A tryptophan on a beta strand of the target, a peptidase inhibitor family I36 protein from Streptomyces, was the most distinctive residue of the site. The binder was an antibody Fv whose heavy and light chains both met that indole ring.

Target sequence: MTENHGRSRRTWVRGMVAVATGFSAALTMASTAGAATHSAGTAAKVAASCPYEYFCAYPGRNFTGTPILMYRCVEREIPWTSVGSWINNQTPGTSAQFRSSDHVTRWRDGGAYSWDTDADWSWVYWVKPC

Starting Fv: VH: QVQLQESGPGLVKPSETLSLTCTVSGFSVSEINLHWVRQAPGKGLEWLGVILLGVLKMYNTPFTSRLTISVDTSKNQFSLKLSSVTAADTAVYYCARETTNALDHWGQGTLVTVSS VL: EIVLTQSPDFQSVTPKEKVTITCRASQSVGKYLHWYQQKPDQSPKLLIKHATTLESGIPSRFSGSGSGTDFTLTINSLEAEDAATYYCQQSSIGRWTFGQGTKLEIK

Predicted complex (target, then binder):
């Protein structure tokens, strides 16, 4: 308890990995930019556009920031701890598993298609999109 | 302040296309999630579809072959087209904004009557 | 499709009474359940989002509870202005659905 609080993996681990989110997402502004940024040009065009058959996890609220696009049914790390968002645009009925640090599924979304504009990533370490 | 206002013809003939426009102020149509919802006279609410951040469109299953949602960012508007209408499409049509998985702002609604 | 069934369909109530409206989902919606108020000839108005969170500007006499399949909207001390039709709505899966509505009238 105190060790986690004093060295919280949320503050340093997730913050260190936020480089991927802050590095790309800061330049794209998902709602407006198609070709405005070089490092996130392709990511900006996909930021609010989650392709069919994909689950898309976003570091920012309302589908902002550079997403992790998940096509294959394999577990992926969520490097963010703040409030973000997600879109499940997979085949109908396909639900994603939201897992804690111990790889235990604590929640499943309602299935495709669905979305959450204000996802609490603070407890989600892994998503398996099926 | 956020405002949404529906506009369009109040009367549409059967088999024609119902066309409505929602004018949004206070936000860009590309910065928010925008929905169409309708309500037949004396009936409950029926969700028609959404456009997420002006890009990703998702339609209610019964409407996938007839419904088109589009945006015009230069006019800050988004639109509904519903083809091949019948009397069953007579309803009050609402545009609405979503920011937290819920519809937190609604237009005033516009009645569209489908009649010969 | 997730069917939302509200109870009761209609209730005539006395001011100051506690009113309870229920919404049952045909399958779990988690906390992705929201409540709206619609007065005659008006647009729906969001009251409660995510089952329990009161929307800004809504009087504290309104509250929501539940998760999964069983949800409740409570009006602790009914005011005359609360006469309206109330809808639950799920956003757990993309074919968003509304309950059939509960109409409250003042005695």
């Amino acid at each position: 308890m105190t060790e986690n609080h004093g060295r919280s993996r949320r503050t340093w681990v997730r913050g260190m990995v936020a480089v991927a989110t802050g590095f790309s997402a800061a330049l794209t502004m998902a709602s407006t930019a198609g070709a405005a940024t070089h490092s996130a040009g392709t990511a900006a065009k996909v930021a609010a556009s989650c392709p069919y058959e994909y689950f898309c996890a976003y570091p920012g609220r309302n589908f902002t920031g550079t997403p992790i696009l998940m096509y294959r049914c394999v577990e992926r790390e969520i490097p963010w701890t703040s409030v973000g968002s997600w879109i499940n645009n997979q085949t109908p009925g396909t639900s994603a598993q939201f897992r804690s640090s111990d790889h235990v599924t604590r929640w499943r979304d309602g299935g495709a298609y669905s979305w959450d504009t204000d996802a609490d990533w603070s407890w989600v370490y892994w998503v398996k999109p099926c | 302040q956020v405002q949404l206002q529906e506009s369009g013809p109040g009367l549409v003939k059967p088999s024609e296309t119902l066309s409505l426009t929602c004018t949004v102020s206070g936000f860009s149509v590309s910065e928010i999630n925008l929905h169409w919802v309708r309500q037949a006279p004396g009936k409950g609410l029926e969700w028609l579809g959404v456009i997420l951040l002006g890009v990703l469109k998702m339609y209610n299953t019964p409407f996938t072959s007839r419904l088109t949602i589009s945006v015009d960012t230069s006019k800050n508007q988004f639109s509904l087209k519903l083809s091949s209408v019948t009397a069953a499409d007579t309803a009050v049509y609402y545009c609405a904004r979503e920011t937290t998985n819920a519809l937190d702002h609604w237009g005033q609604g516009t009645l569209v009557t489908v009649s010969s | 499709e997730i069917v939302l069934t509200q109870s009761p369909d209609f209730q005539s109530v006395t001011p100051k009474e506690k009113v309870t409206i229920t919404c049952r989902a045909s399958q779990s919606v988690g906390k992705y359940l929201h409540w709206y108020q619609q007065k005659p000839d008006q647009s729906p108005k969001l009251l409660i989002k995510h089952a329990t969170t009161l929307e800004s500007g809504i009087p504290s006499r309104f509250s929501g509870s539940g998760s999964g399949t069983d949800f409740t909207l409570t009006i602790n001390s009914l005011e005359a202005e609360d006469a309206a039709t109330y809808y639950c709505q799920q956003s757990s899966i993309g074919r968003w659905t509304f309950g059939q509505g509960t109409k409250l009238e003042i005695k």

All structures and binding changes described here were predicted by a computational model, and none was observed experimentally. Residues are numbered sequentially along each chain, not by an antibody scheme.

In the starting complex, target Trp115 was surrounded by heavy-chain His35, Val50, Leu52, Met58 and Glu98 and by light-chain Trp96. CDR-H2 also covered target Phe63 and Ile87, while CDR-H3 faced target Asp116 and Thr117. Each mutant was made from, and compared with, the best design so far, called the current lead.

## Mutant 1: heavy-chain L53I

Heavy-chain Leu53, in CDR-H2, rested against target Ala48 and Phe63. The predicted interaction between the target and the L53I variant benefited, and this mutant became the current lead.

Isoleucine kept only the Phe63 contact, and the backbone of heavy-chain Glu31 gained a hydrogen bond to target Asn62. Moving the side-chain branch closer to the backbone may have let the neighbouring loops settle more closely on the target.

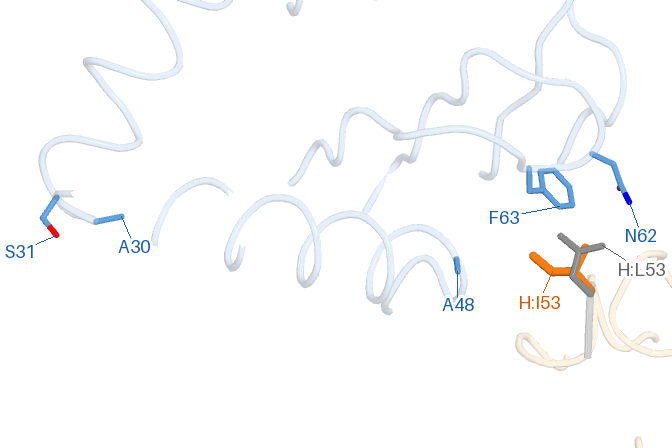
Heavy-chain L53I, with the old side chain in gray, the new one in orange, and target residues including Ala48, Asn62 and Phe63 in blue. In every panel, a dashed line is a polar contact in that particular model; the text goes by what most predictions agree on, which may be fewer bonds.

## Mutant 2: heavy-chain L52I/N101Y

Heavy-chain Leu52, in CDR-H2, lay against target Phe63 and Trp115, while heavy-chain Asn101, in CDR-H3, hydrogen-bonded to target Asp116 and Thr117. With L52I/N101Y present, the binder's hold on the target was predicted to loosen greatly.

The complex could not be modelled reliably. Loss of the asparagine's hydrogen bonds was a plausible cause, but this mutant alone could not separate the two mutations.

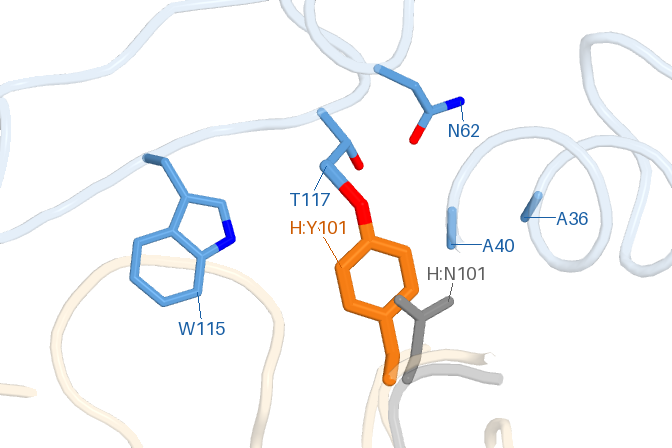
Heavy-chain N101Y, with the old binder laid onto the new pose, and target residues including Asn62, Trp115 and Thr117.

## Mutant 3: light-chain S92T

Light-chain Ser92, in CDR-L3, only grazed target Gly110 and Ser114. For S92T, computed binding to the target was lower, and serine stayed.

Threonine brushed the same residues and target Trp107, so the contacts did not explain the loss. A branch at the beta carbon restricts the backbone, which may have suited this loop poorly.

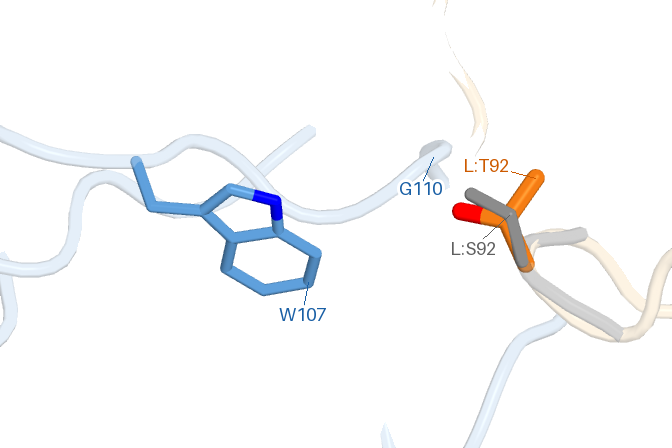
Light-chain S92T, with the old binder laid onto the new pose, beside target Trp107 and Gly110.

## Mutant 4: heavy-chain N101K

Heavy-chain Asn101 hydrogen-bonded to target Asp116 and to both the side chain and backbone of target Thr117. Variant N101K behaved in the model as a severely compromised binder and was set aside.

No dependable pose emerged. Lysine might seem a natural partner for an aspartate, but its long side chain can only donate hydrogen bonds. The short amide, which both donates and accepts, probably matched this strand much better.

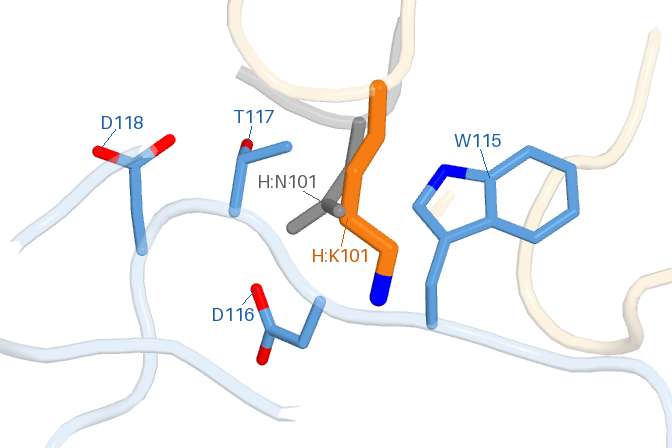
Heavy-chain N101K with target Trp115, Asp116, Thr117 and Asp118.

## Mutant 5: light-chain I93V

Light-chain Ile93, in CDR-L3, sat against target Gly110. After I93V, the predicted interaction was essentially undisturbed, and the current lead was retained.

Valine made the same contact, suggesting that the extra carbon of isoleucine contributed little against this glycine-containing loop.

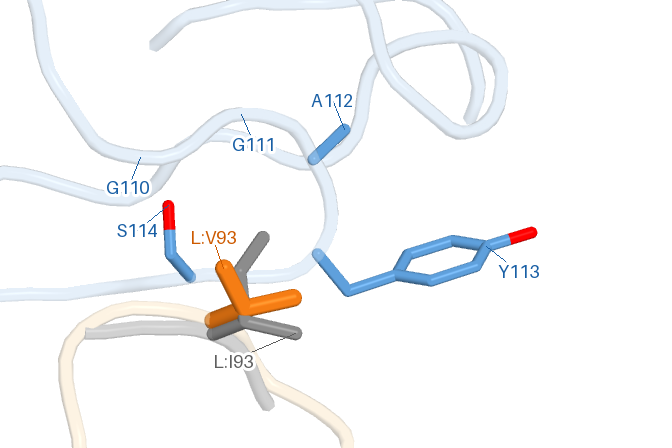
Light-chain I93V with the target segment from Gly110 to Ser114.

## Mutant 6: light-chain S91L

Light-chain Ser91, in CDR-L3, lay just within reach of target Trp115. The modelled interaction between the target and the S91L variant suffered badly, so the mutation was dropped.

Leucine did press against the tryptophan, and the contacts alone gave no reason for the loss. The space around the ring may already have been full, so that a larger side chain crowded its neighbours.

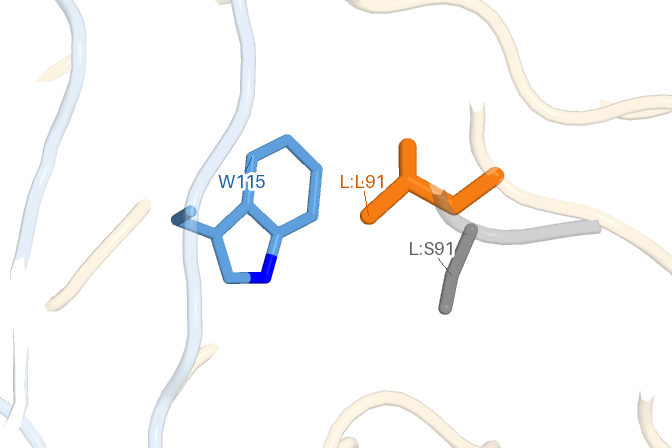
Light-chain S91L beside target Trp115.

## Mutant 7: light-chain Y32W

Light-chain Tyr32, in CDR-L1, leaned on target Trp107 and Asp116 and hydrogen-bonded to the latter. With Y32W present, the binder's grip on the target was expected to hold about level, and tyrosine was kept.

Tryptophan touched Asp116 but gave up the hydrogen bond and the Trp107 contact. Heavy-chain Asn101 rearranged its contacts, and the backbones of heavy-chain Tyr59 and Thr100 gained bonds to target Tyr113 and Thr117, respectively. Gains and losses apparently cancelled.

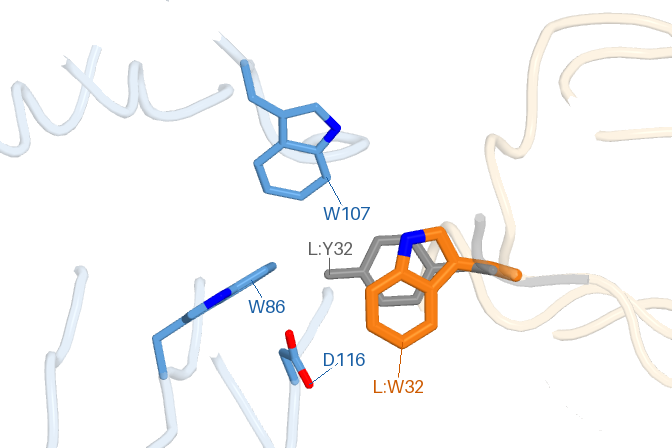
Light-chain Y32W with target Trp86, Trp107 and Asp116.

## Mutant 8: light-chain W96V

Light-chain Trp96, in CDR-L3, formed part of the wall around target Trp115. For W96V, predicted binding was lower, and the current lead stood.

Valine scarcely reached the ring, and the backbone hydrogen bond between light-chain Gly94 and target Tyr113 disappeared. Heavy-chain Glu98 and Thr100 gained bonds to target Thr117, but these seemingly could not replace a broad aromatic surface.

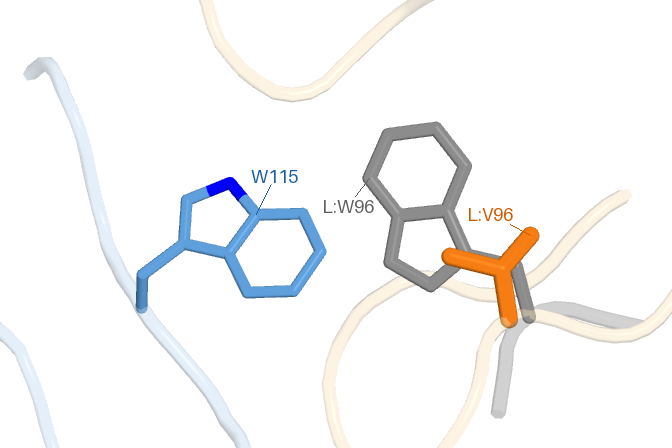
Light-chain W96V beside target Trp115.

## Mutant 9: heavy-chain L52G/light-chain Y32R

Heavy-chain Leu52 bridged target Phe63 and Trp115, and light-chain Tyr32 engaged target Trp107 and Asp116. Variant L52G/Y32R was predicted to be a much poorer binder and was not carried forward.

Arginine formed a salt bridge with Asp116 and a hydrogen bond to the Trp115 backbone, whereas glycine made no lasting contact. The pose shifted: heavy-chain Leu56 moved onto target Phe63 and Trp115, and heavy-chain Glu31 and Asn33 lost their bonds to target Asn62. Removing the leucine could have prompted this slide, although neither mutation was tested alone.

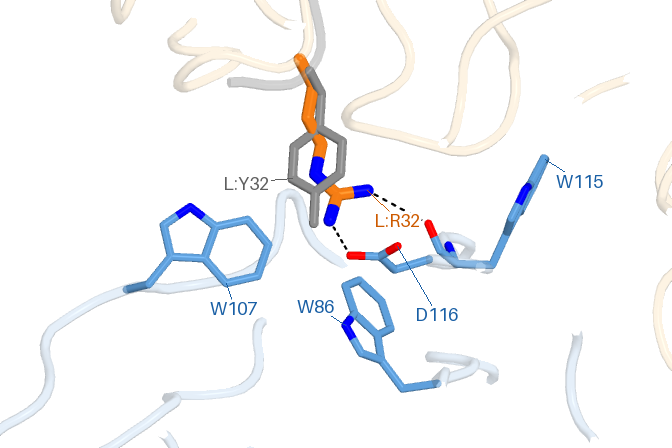
Light-chain Y32R with target Trp86, Trp107, Trp115 and Asp116.

## Mutant 10: heavy-chain N101L

Heavy-chain Asn101, the polar partner of target Asp116 and Thr117, was exchanged for a nonpolar residue of similar shape. Due to N101L, the computed interaction was severely undermined, and asparagine remained.

Leucine lay against target Trp115 and Asp116 but made no hydrogen bonds to the target. As with lysine, the likely cost was the loss of the amide's bonding pattern.

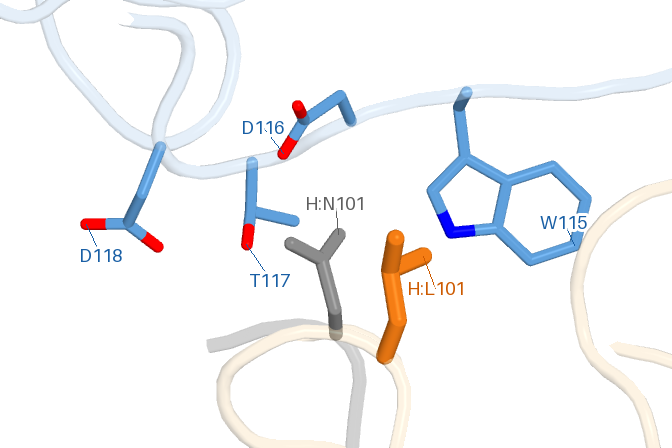
Heavy-chain N101L with target Trp115, Asp116, Thr117 and Asp118.

## Mutant 11: light-chain S92Q

Light-chain Ser92 had only glancing contact with target Gly110 and Ser114. The predicted interaction between the target and the S92Q variant was largely unaffected, leaving the current lead in place.

Glutamine settled against Gly110 without evident benefit. Since this longer residue was tolerated, threonine's penalty probably came from its branching more than its size.

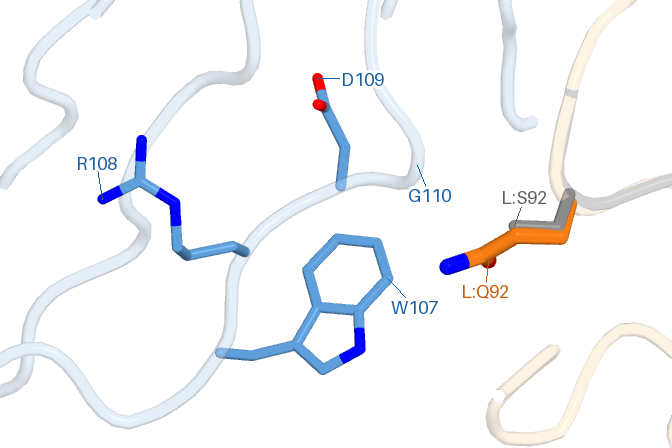
Light-chain S92Q with target Trp107, Arg108, Asp109 and Gly110.

## Mutant 12: heavy-chain N101Y

Tyrosine again replaced heavy-chain Asn101 opposite target Asp116 and Thr117, this time with heavy-chain Leu52 intact. With N101Y alone, the binder's modelled hold loosened sharply, and the mutant was discarded.

The pose was again too uncertain to interpret. N101Y was therefore enough to account for the large loss in mutant 2, presumably because a bulky ring could not reproduce the amide's hydrogen bonds. The effect of L52I remained unknown.

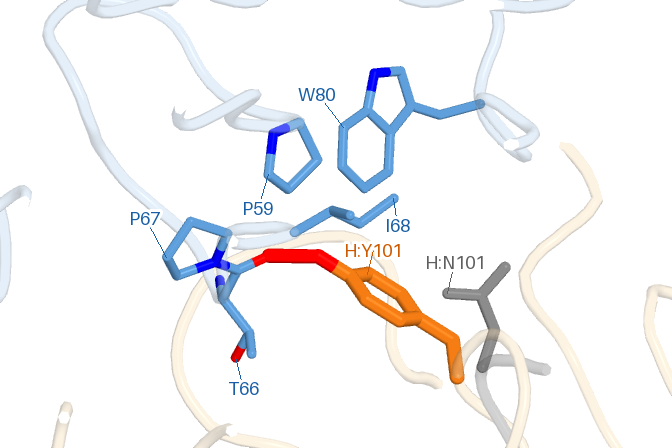
Heavy-chain N101Y, with the old binder laid onto the new pose, and target Pro59, Thr66, Pro67, Ile68 and Trp80.

## Mutant 13: heavy-chain L56P

Heavy-chain Leu56, in CDR-H2, covered target Ile87 and Asn89. For L56P, expected binding to the target was lower, so leucine stayed.

Proline had no consistent contact with the target. Heavy-chain Val55 took over at Ile87, but heavy-chain Met58 lost touch with target Trp115. Proline's shorter reach and constrained backbone may both have contributed.

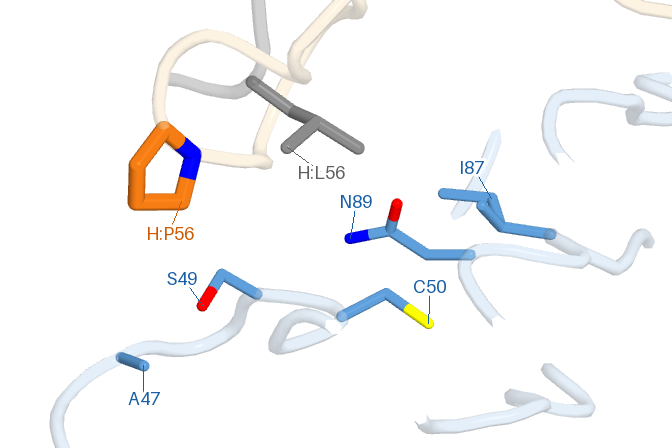
Heavy-chain L56P with target residues including Ser49, Ile87 and Asn89.

## Mutant 14: heavy-chain T100S/light-chain G94S

Heavy-chain Thr100, in CDR-H3, skimmed target Thr117 and Asp118, while light-chain Gly94, in CDR-L3, shared a backbone hydrogen bond with target Tyr113. Variant T100S/G94S behaved in the model as an improved binder and became the current lead.

Heavy-chain Ser100 hydrogen-bonded to Asp118 and, through its backbone, to Thr117. Light-chain Ser94 kept the backbone bond and added packing against Tyr113. Nearby, light-chain Lys31 gained a salt bridge with target Asp116, and heavy-chain Asn101 traded its Asp116 bond for one to the target's Trp115 backbone. Small polar side chains may have allowed a closer fit along this stretch, but neither mutation could be credited separately.

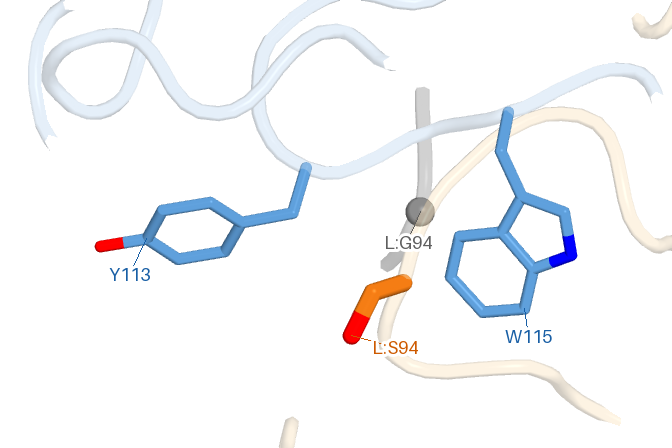
Light-chain G94S with target Tyr113 and Trp115.

## Mutant 15: heavy-chain M58F

Heavy-chain Met58, in CDR-H2, touched target Tyr113 and Trp115. Due to M58F, the predicted interaction was reinforced, and the mutation joined the current lead.

Phenylalanine kept both contacts and also reached target Asn89, while heavy-chain Asn101 switched back to target Asp116. A flat, rigid ring probably filled this aromatic corner better than flexible methionine did.

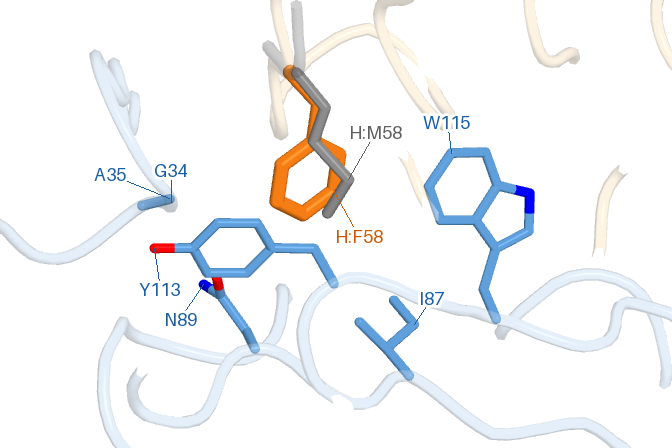
Heavy-chain M58F with target residues including Ile87, Asn89, Tyr113 and Trp115.

## Mutant 16: light-chain S92F

Light-chain Ser92 still made only marginal contact with target Gly110 and Ser114. The computed interaction between the target and the S92F variant was about unchanged, and the mutation was not adopted.

Phenylalanine rested on target Asp109 and Gly110. However, light-chain Lys31 lost its salt bridge, and heavy-chain Asn101 exchanged bonds to target Asp116 and Thr117 for one to the Trp115 backbone. These changes may have offset the added packing.

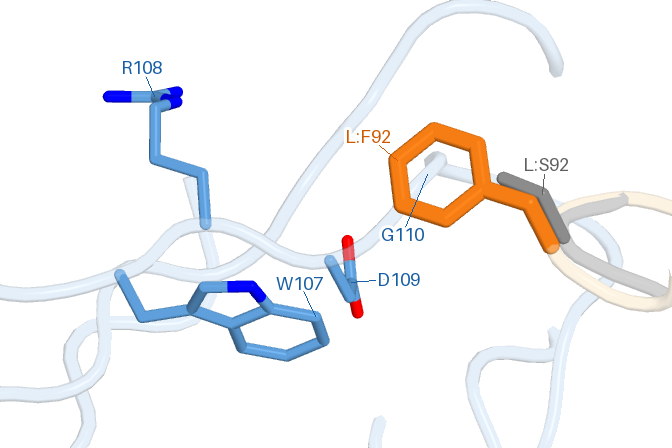
Light-chain S92F with target Trp107, Arg108, Asp109 and Gly110.

## What the predictions favored

The best design was mutant 15, which carried heavy-chain L53I/M58F/T100S and light-chain G94S. It was predicted to bind far better than the starting Fv, and its interface was modelled with confidence.

Final Fv: VH: QVQLQESGPGLVKPSETLSLTCTVSGFSVSEINLHWVRQAPGKGLEWLGVILIGVLKFYNTPFTSRLTISVDTSKNQFSLKLSSVTAADTAVYYCARETSNALDHWGQGTLVTVSS VL: EIVLTQSPDFQSVTPKEKVTITCRASQSVGKYLHWYQQKPDQSPKLLIKHATTLESGIPSRFSGSGSGTDFTLTINSLEAEDAATYYCQQSSISRWTFGQGTKLEIK

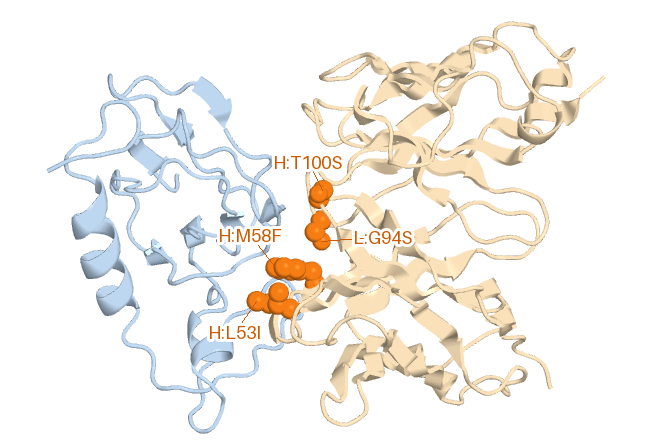
The whole final complex, with the target in pale blue, the binder in pale orange, and side chains that differ from the start as orange spheres.

The predictions favored a snug, mostly hydrophobic enclosure for target Trp115, built from heavy-chain Val50, Leu52 and Phe58 and light-chain Trp96, with a hydrogen bond from heavy-chain Glu98. Aromatic rings were preferred at heavy-chain 58 and light-chain 96, and a small side chain at light-chain 91. Alongside, aliphatic heavy-chain Ile53 and Leu56 suited target Phe63 and Ile87.

Target Asp116 and Thr117 called for polar partners, above all heavy-chain Asn101, where every replacement tried brought a large predicted loss. Serines at heavy-chain 100 and light-chain 94 were favored as a pair. There was more freedom in the light chain at position 32 (tyrosine or tryptophan), 92 (serine, glutamine or phenylalanine) and 93 (isoleucine or valine).

The changes to avoid, by these predictions, were replacing heavy-chain Asn101, enlarging light-chain Ser91, shrinking light-chain Trp96, placing proline at heavy-chain 56 or threonine at light-chain 92, and combining heavy-chain L52G with light-chain Y32R.